# Mutations in a nanobody designed against Hyphomicrobium pyrrolidone-carboxylate peptidase

The starting design was a nanobody (VHH) that set all three CDRs against a largely helical surface of pyrrolidone-carboxylate peptidase from Hyphomicrobium. All structures and effects described here were computed predictions, and none was confirmed by experiment.

Target sequence: MTQSRPIILLTGFGAFPGVAHNVTADFVPKLAKSARALFADYDIVTEILPVAWERGPLRLGALLNGNAPVLALHFGVASASKGFRIELTGRNVCAPRPDADGALPPLSSIIAGGAASIAATLPVDDIVSRLKIADVPCCTSNDAGDYLCNVILYQSLTTAALAERPFMAGFIHMPEWLSEASGPFEDGHLTWNGALAGGLEMIATCLEAIEGDGRTSSARSGIRGNPSDWKTRR

Starting design: QVKLEESGGGLVQAGGSLRLSCAASGRSFFTMDAGWFRQTPGKERELVAAIDWNGESTHYADSVKGRFTISRDNAKSTVYLQMNSLKPEDTAVYYCAAKYRSSEYDYWGPGTQVTVSS

Computed backbone of the complex, before any changes:
Amino acid sequence: MTQSRPIILLTGFGAFPGVAHNVTADFVPKLAKSARALFADYDIVTEILPVAWERGPLRLGALLNGNAPVLALHFGVASASKGFRIELTGRNVCAPRPDADGALPPLSSIIAGGAASIAATLPVDDIVSRLKIADVPCCTSNDAGDYLCNVILYQSLTTAALAERPFMAGFIHMPEWLSEASGPFEDGHLTWNGALAGGLEMIATCLEAIEGDGRTSSARSGIRGNPSDWKTRR
Amino acid sequence: QVKLEESGGGLVQAGGSLRLSCAASGRSFFTMDAGWFRQTPGKERELVAAIDWNGESTHYADSVKGRFTISRDNAKSTVYLQMNSLKPEDTAVYYCAAKYRSSEYDYWGPGTQVTVSS
């Protein structure tokens, strides 16, 4: 038996211009509480990241390096979303938008000379299937935007691809607010009940892929597993 | 697929107590709603108690309110029915059932007999 459990990193975001209260700051700790009870073989680390061009990536880098997680799952809000939006792609772009500190990005790219895009490594088809069975509203997207959500996704995917032991990473957008209704949705809009159930389903699906895939992949971009780590899919 | 199996049934005197357990196997139980039903010969199954996936919302038939308590432990994939102040009228086969959210109860255990003697 090892002396430490593998780590799951869950992040949300704090406030930013136009969003005084970010629901992911409440959601991520609540999800983690339930996840610790269900996935006792893992340690759950949570963080609420600042929506800041410099502070956000700096903090994420410290979390990824210091924890070496097997799964990094990032949550953020999308104003038009009614359910979970599973992001498929991180893009090497930064919009010239003020962050929570009033600062603009130092560059129009996240990493100078880096890949134009990087595919998320979540088991997306299985996630969508399980969310649909649980009546949790969801869709997929190839456009995580060009603000801090996309930056965190791109950075996490880049770090995962270059890590000594590659890890699974992805980003989930969710609505700016969650309904208090008791079912999984209310008029097509995600509830707290549905969001927490869906978050657990996504974590379980990811862990099943990590644990069940003892196979390795040598593929690079859109990488599929290697001997000791999860085989990635485009 | 989820498989359900009840335990804890048996013979008890009126006024006594029993605790039924429903063990689920399979991976998806922690996001399913669960319930206990009972059936006497010649009658349709009736819902006794229901609990949502995270244990925060419960419902009871009028005939058992105040006497029975449904609960769950998702880490152990188990749903419980604590039955207190049992009456002869509670004699029945008790079934554990589960469903995905808006679906019908599609998953059923084989049932366990509860017999309450006078």
């Amino acid at each position: 038996m090892t002396q430490s459990r593998p780590i799951i990193l869950l992040t949300g975001f704090g406030a930013f211009p136009g969003v005084a209260h970010n629901v992911t700051a409440d959601f991520v700790p609540k999800l983690a509480k339930s996840a610790r009870a269900l996935f006792a073989d893992y340690d759950i680390v949570t963080e609420i990241l600042p929506v800041a061009w410099e502070r956000g990536p700096l903090r994420l880098g410290a979390l990824l390096n210091g924890n070496a997680p097997v799964l990094a799952l990032h949550f953020g809000v999308a104003s038009a979303s009614k359910g979970f939006r599973i992001e498929l792609t991180g893009r090497n772009v930064c919009a010239p938008r003020p962050d929570a500190d009033g600062a603009l990005p130092p560059l129009s790219s996240i990493i100078a000379g880096g890949a134009a895009s990087i595919a998320a490594t979540l088991p997306v088809d299985d996630i969508v299937s399980r969310l649909k069975i649980a009546d949790v509203p969801c869709c997929t997207s190839n456009d995580a935007g060009d603000y801090l959500c996309n930056v965190i996704l791109y950075q996490s995917l880049t770090t995962a691809a270059l890590a000594e032991r590659p890890f699974m990473a992805g980003f989930i957008h969710m609505p700016e607010w969650l309904s208090e209704a008791s079912g999984p949705f209310e008029d097509g809009h995600l509830t707290w009940n549905g969001a927490l159930a869906g978050g657990l389903e996504m974590i379980a699906t990811c862990l099943e892929a990590i644990e069940g895939d003892g196979r390795t992949s040598s593929a690079r971009s859109g990488i599929r597993g290697n001997p000791s780590d999860w085989k990635t899919r485009r | 697929q989820v498989k359900l199996e009840e335990s804890g049934g048996g013979l008890v005197q009126a006024g006594g107590s029993l605790r039924l357990s429903c063990a689920a196997s399979g991976r998806s139980f922690f996001t399913m709603d669960a319930g206990w039903f009972r059936q006497t010969p010649g009658k349709e199954r009736e819902l006794v108690a229901a609990i949502d996936w995270n244990g925060e919302s419960t419902h009871y038939a009028d005939s058992v309110k105040g006497r029975f308590t449904i609960s769950r432990d998702n880490a152990k994939s188990t749903v419980y029915l604590q039955m207190n102040s049992l009456k002869p009228e509670d004699t029945a086969v008790y079934y554990c059932a589960a469903k995905y959210r808006s679906s019908e109860y599609d998953y059923w255990g084989p049932g366990t007999q509860v017999t309450v003697s006078s």

Residues were numbered sequentially along each chain, without an antibody scheme. In the binder's CDR1, R27 formed a salt bridge with target E208, F30 lay against L38, L200, E201 and A204, and T31 met A197 and E201. W53 of CDR2 hydrogen-bonded to target N193 and covered L196, A197 and L200. In CDR3, Y100 touched target I133, while R101 and S102 reached the target loop residue D135.

1. Binder R101, which contacted target A134, D135 and P184 and hydrogen-bonded to N193, received the mutation R101G. The mutant was predicted to bind better and became the reference, the design on which the next mutant was built and judged. G101 only grazed P184, but the pose shifted and binder S28 gained a hydrogen bond to target R130. Removing the arginine may have let the nanobody settle more favorably.

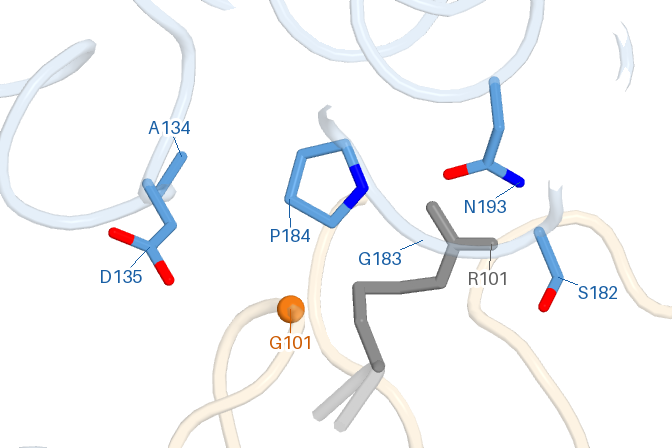
R101G near target A134, D135, P184 and N193, with the old side chain gray, the new one orange and target residues blue. Each close-up shows one of several predicted models, with close polar atoms joined by dashes; the text counts only contacts that most of the models share.

2. G101P placed proline at the same binder position, where glycine had brushed target P184. The predicted effect was strongly negative, and G101 was kept. No reliable pose emerged; proline's ring may have denied CDR3 the backbone shape it needed.

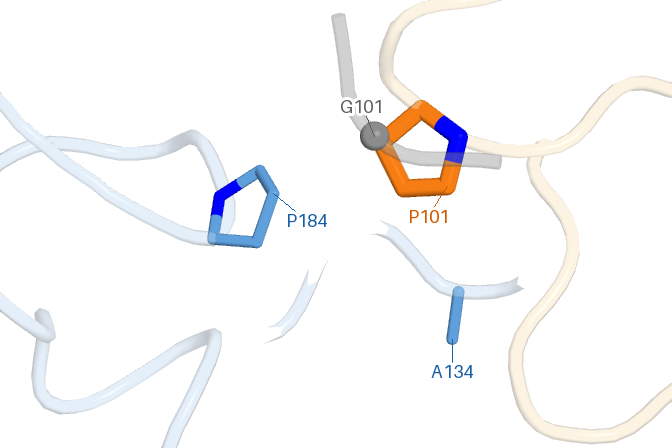
G101P beside target A134 and P184.

3. R27K and T31P altered the binder's salt-bridge partner for target E208 and the threonine that touched A197 and hydrogen-bonded to E201. By the model, this mutant was far less likely to bind, so the reference stood. Its placement was uncertain. Lysine preserves the charge, which made proline the likelier cause, although neither mutation was tested alone.

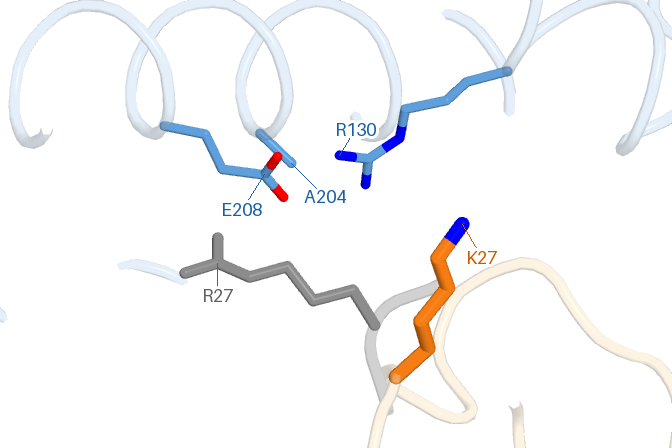
R27K laid onto the reference pose, near target R130, A204 and E208.

4. R27L and F30W replaced the binder arginine paired with target E208 and the phenylalanine seated among L38, L200, E201 and A204. Predicted binding was much worse, and both were dropped. The model found no dependable arrangement. Loss of the positive charge, crowding by the larger indole, or both could have been responsible.

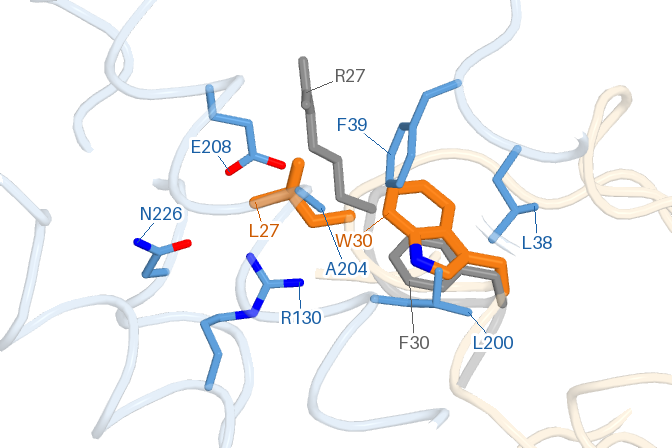
F30W and R27L with target L38, L200, A204 and E208.

5. The next mutant combined T31L, Y100R and S103G. In the reference, T31 met target A197 and E201, Y100 rested on I133 and A134, and S103 scarcely reached D135. The set was predicted to be very harmful and was discarded. No trustworthy contacts could be read. Arginine plausibly suited the nonpolar I133 and A134 poorly, but the other mutations may have contributed.

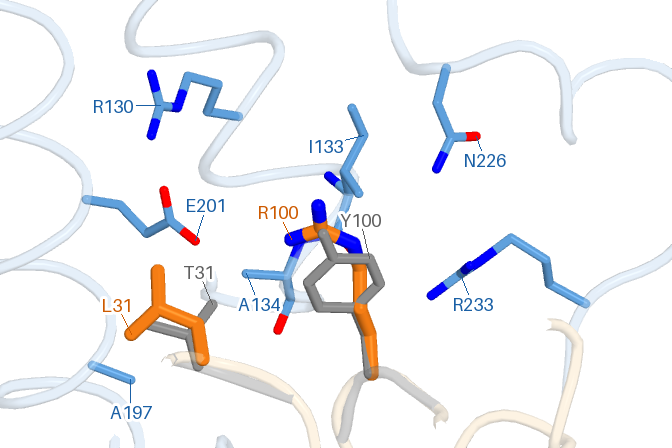
Y100R and T31L laid onto the reference pose, near target I133, A134, A197 and E201.

6. T31I alone changed the binder threonine that touched target A197 and hydrogen-bonded to E201. The predicted effect was positive, and this mutant became the reference. I31 still lay against both residues, without the hydrogen bond. The pose moved, bringing binder S102 onto target P184 and breaking the bond from binder S28 to target R130. Isoleucine retains threonine's β-branching and adds nonpolar surface, which probably suited A197.

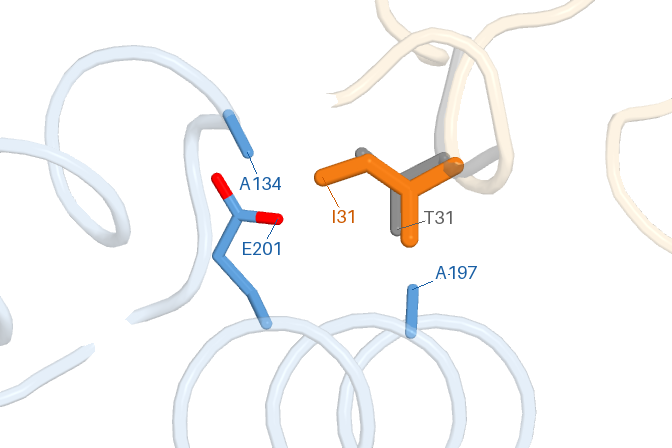
T31I with target A134, A197 and E201.

7. D33P changed a binder residue with no steady target contact, and S102R changed one that hydrogen-bonded to target D135 and touched P184. Together they were predicted to be helpful, and both were carried forward. R102 bonded to D135 through its own backbone, leaned on target F185 and hydrogen-bonded to that residue's backbone. Binder S28 regained its bond to target R130 and binder D52 gained one to N193, while F30 lost contact with E201. Arginine's reach offered one explanation, though P33 may also have helped by stiffening CDR1.

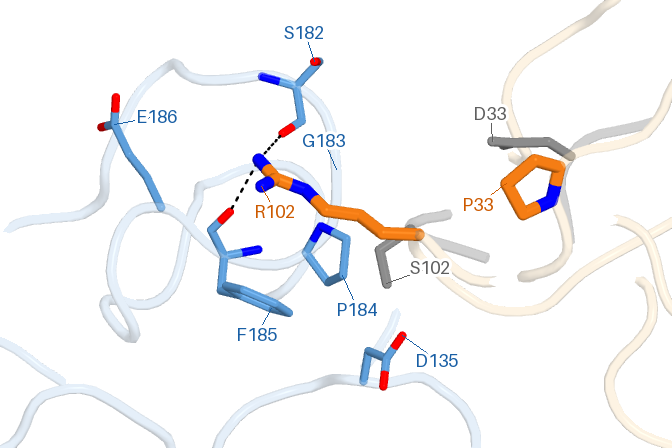
S102R and D33P, shown with target D135, P184 and F185.

8. D52S removed the CDR2 carboxylate that hydrogen-bonded to target N193. The mutant was predicted to bind far worse, leaving the reference unchanged. It could not be placed with confidence. Serine may have been too short, or lacked the charge, to support this part of the interface.

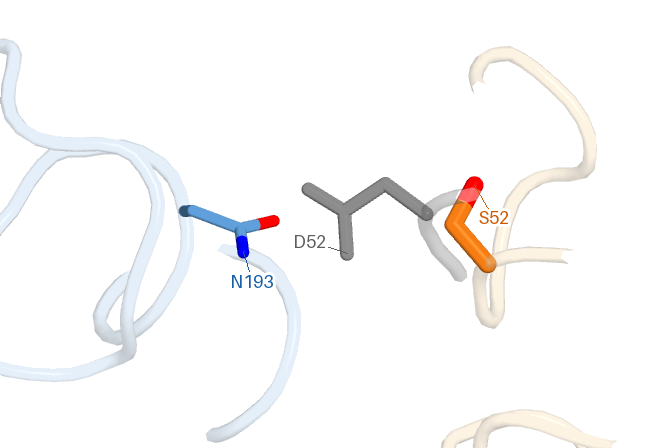
D52S beside target N193.

9. S28N, I31W and Y100S were introduced together. Binder S28 had hydrogen-bonded to target R130 and E201, I31 had contacted A197 and E201, and Y100 had covered I133 and A134. The model rated binding much less likely, and none was retained. Without a credible pose the cause remained open: tryptophan may have been too bulky against the helix, and serine too small to cover I133.

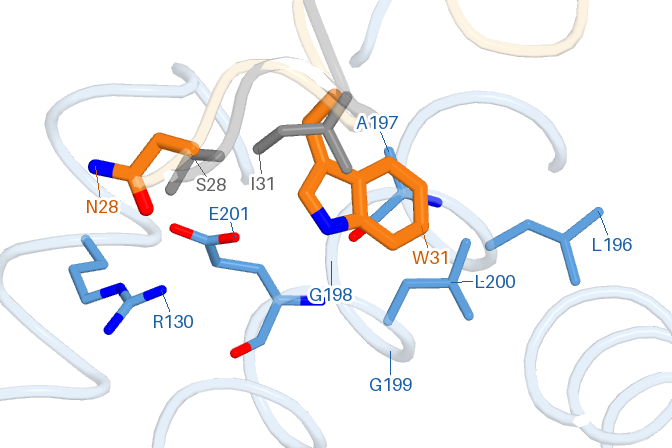
I31W and S28N laid onto the reference pose, near target R130, A197 and E201.

10. F30Y, W53Y and R102G changed one residue in each CDR. F30 had touched target L38, L200 and A204, W53 had engaged N193, L196, A197 and L200, and R102 had held D135 and F185. The predicted effect was sharply negative, so the reference remained. The complex was poorly defined. A hydroxyl among nonpolar residues, a smaller ring at 53 and the missing arginine were all plausible liabilities.

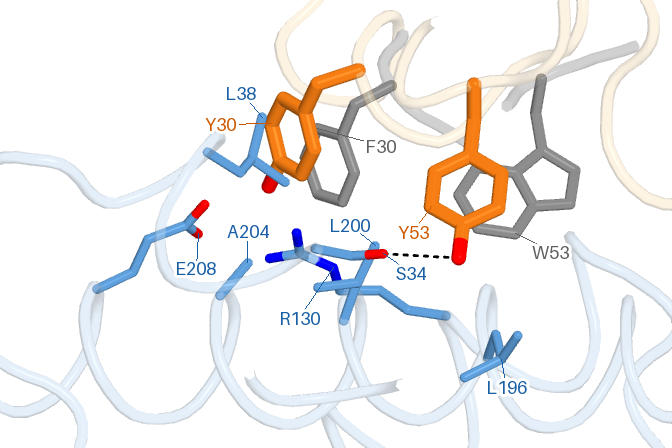
W53Y and F30Y with target L38, L196, L200 and A204.

11. This mutant carried R27K, D52E and Y100I. Binder R27 had paired with target E208 while lying against the like-charged R130, D52 had bonded to N193, and Y100 had covered I133 and A134. It was predicted to bind better and replaced the reference. K27 kept the salt bridge and I100 kept both nonpolar partners, whereas E52 made only slight contact with N193. Binder F30 regained target E201, R102 gained P184, and S28 lost its bond to R130. The contacts did not single out a cause, but they suggested that the hydrogen bond from position 52 was dispensable, at least while an acidic residue remained.

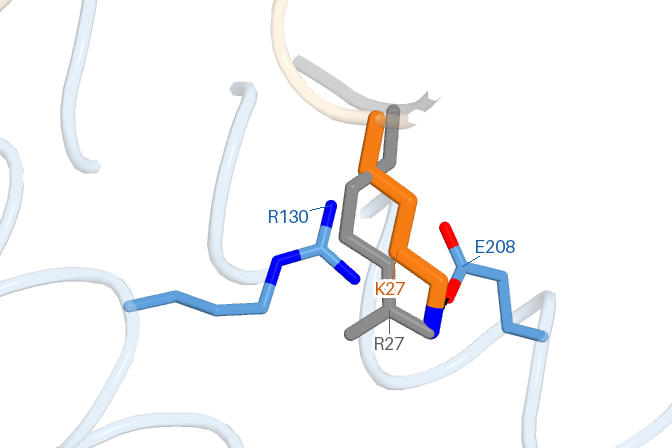
R27K with target R130 and E208.

12. K27Q, F30R and I100P replaced the binder lysine paired with target E208, the ring among L38, L200, E201 and A204, and the isoleucine on I133 and A134. The combination was predicted to be highly harmful and was set aside. No reliable structure resulted. Possible causes were the lost salt bridge, a charge in a mostly hydrophobic patch and a proline constraining CDR3.

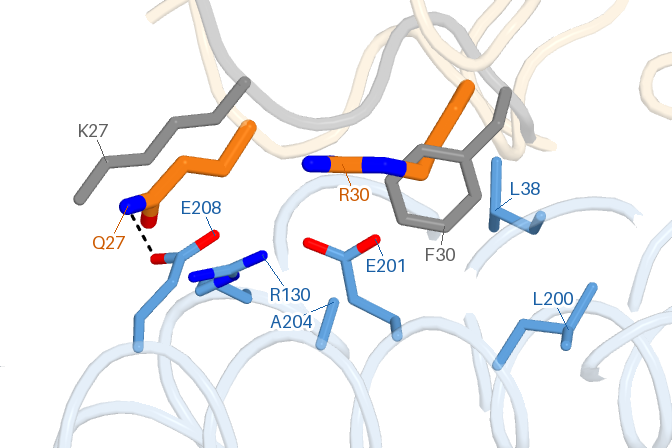
F30R and K27Q with target L38, L200, A204 and E208.

13. K27R restored arginine opposite target E208, F30Y added a hydroxyl to the ring contacting L38, L200, E201 and A204, and I31P replaced the residue on A197 and E201. Predicted binding fell steeply, and the reference was kept. The pose was unresolved. Because earlier references had accommodated R27, suspicion fell on F30Y or I31P.

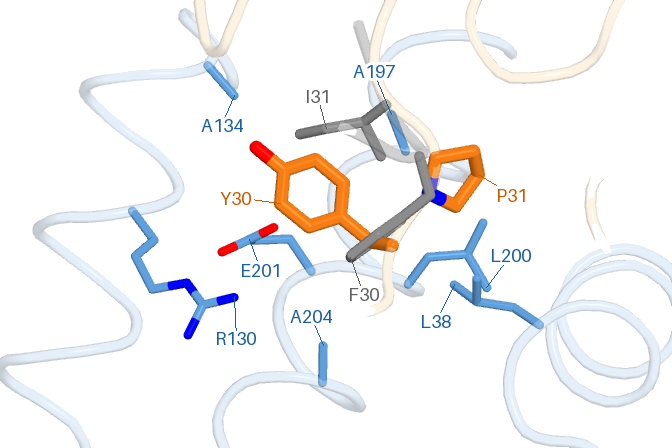
F30Y and I31P with target L38, A197, L200, E201 and A204.

14. I100Y, G101M and D106G all lay in CDR3. I100 had contacted target I133 and A134, G101 had skimmed A134, D135 and P184, and D106 had no steady partner on the target. By the model, the mutant was more likely to bind, and it became the reference. Y100 covered the same pair, M101 rested on P184, and G106 made no steady contact; binder R102 lost its backbone bond to D135. Methionine may have supplied useful contact without the charge of the original arginine, although its contribution was not isolated.

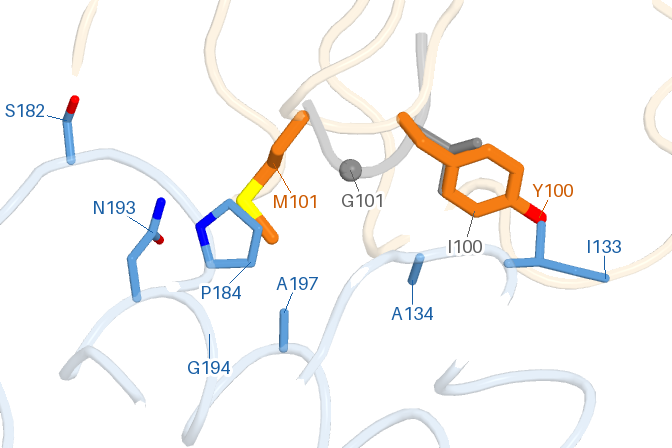
G101M and I100Y with target I133, A134 and P184.

Mutant 14 was the best design overall. It had a confidently modelled interface and was predicted to bind far better than the start, from which it differed by R27K, T31I, D33P, D52E, R101M, S102R and D106G.

Final design: QVKLEESGGGLVQAGGSLRLSCAASGKSFFIMPAGWFRQTPGKERELVAAIEWNGESTHYADSVKGRFTISRDNAKSTVYLQMNSLKPEDTAVYYCAAKYMRSEYGYWGPGTQVTVSS

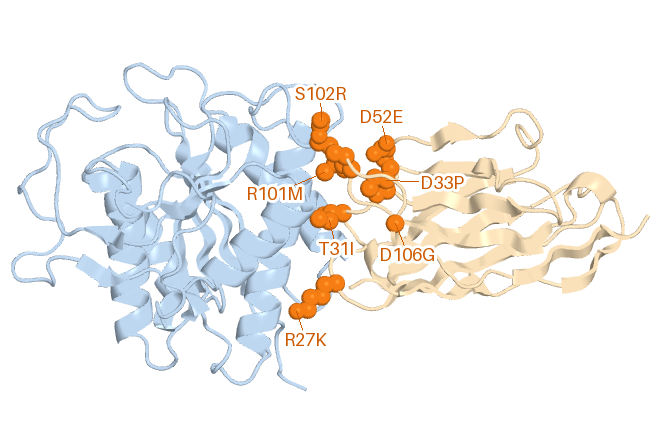
The final complex, with the target pale blue, the binder pale orange and side chains that differ from the start as orange spheres.

The predictions favored a hydrophobic center on the target's helices: binder F30 against L38, L200 and A204, isoleucine at 31 against A197, W53 across N193 to L200, and tyrosine or isoleucine at 100 over I133 and A134. Around it, the favored designs had lysine or arginine at 27 for target E208, an acidic residue at 52 near N193, glycine or methionine at 101 beside P184, and arginine at 102 reaching F185. The clearest things to avoid were proline at 101 and serine at 52, each predicted to be very harmful alone. Replacing F30 or W53, removing the charge at 27, placing proline, leucine or tryptophan at 31, or placing arginine, serine or proline at 100 was also disfavored, but these were tried only in combinations, so their individual costs remained uncertain.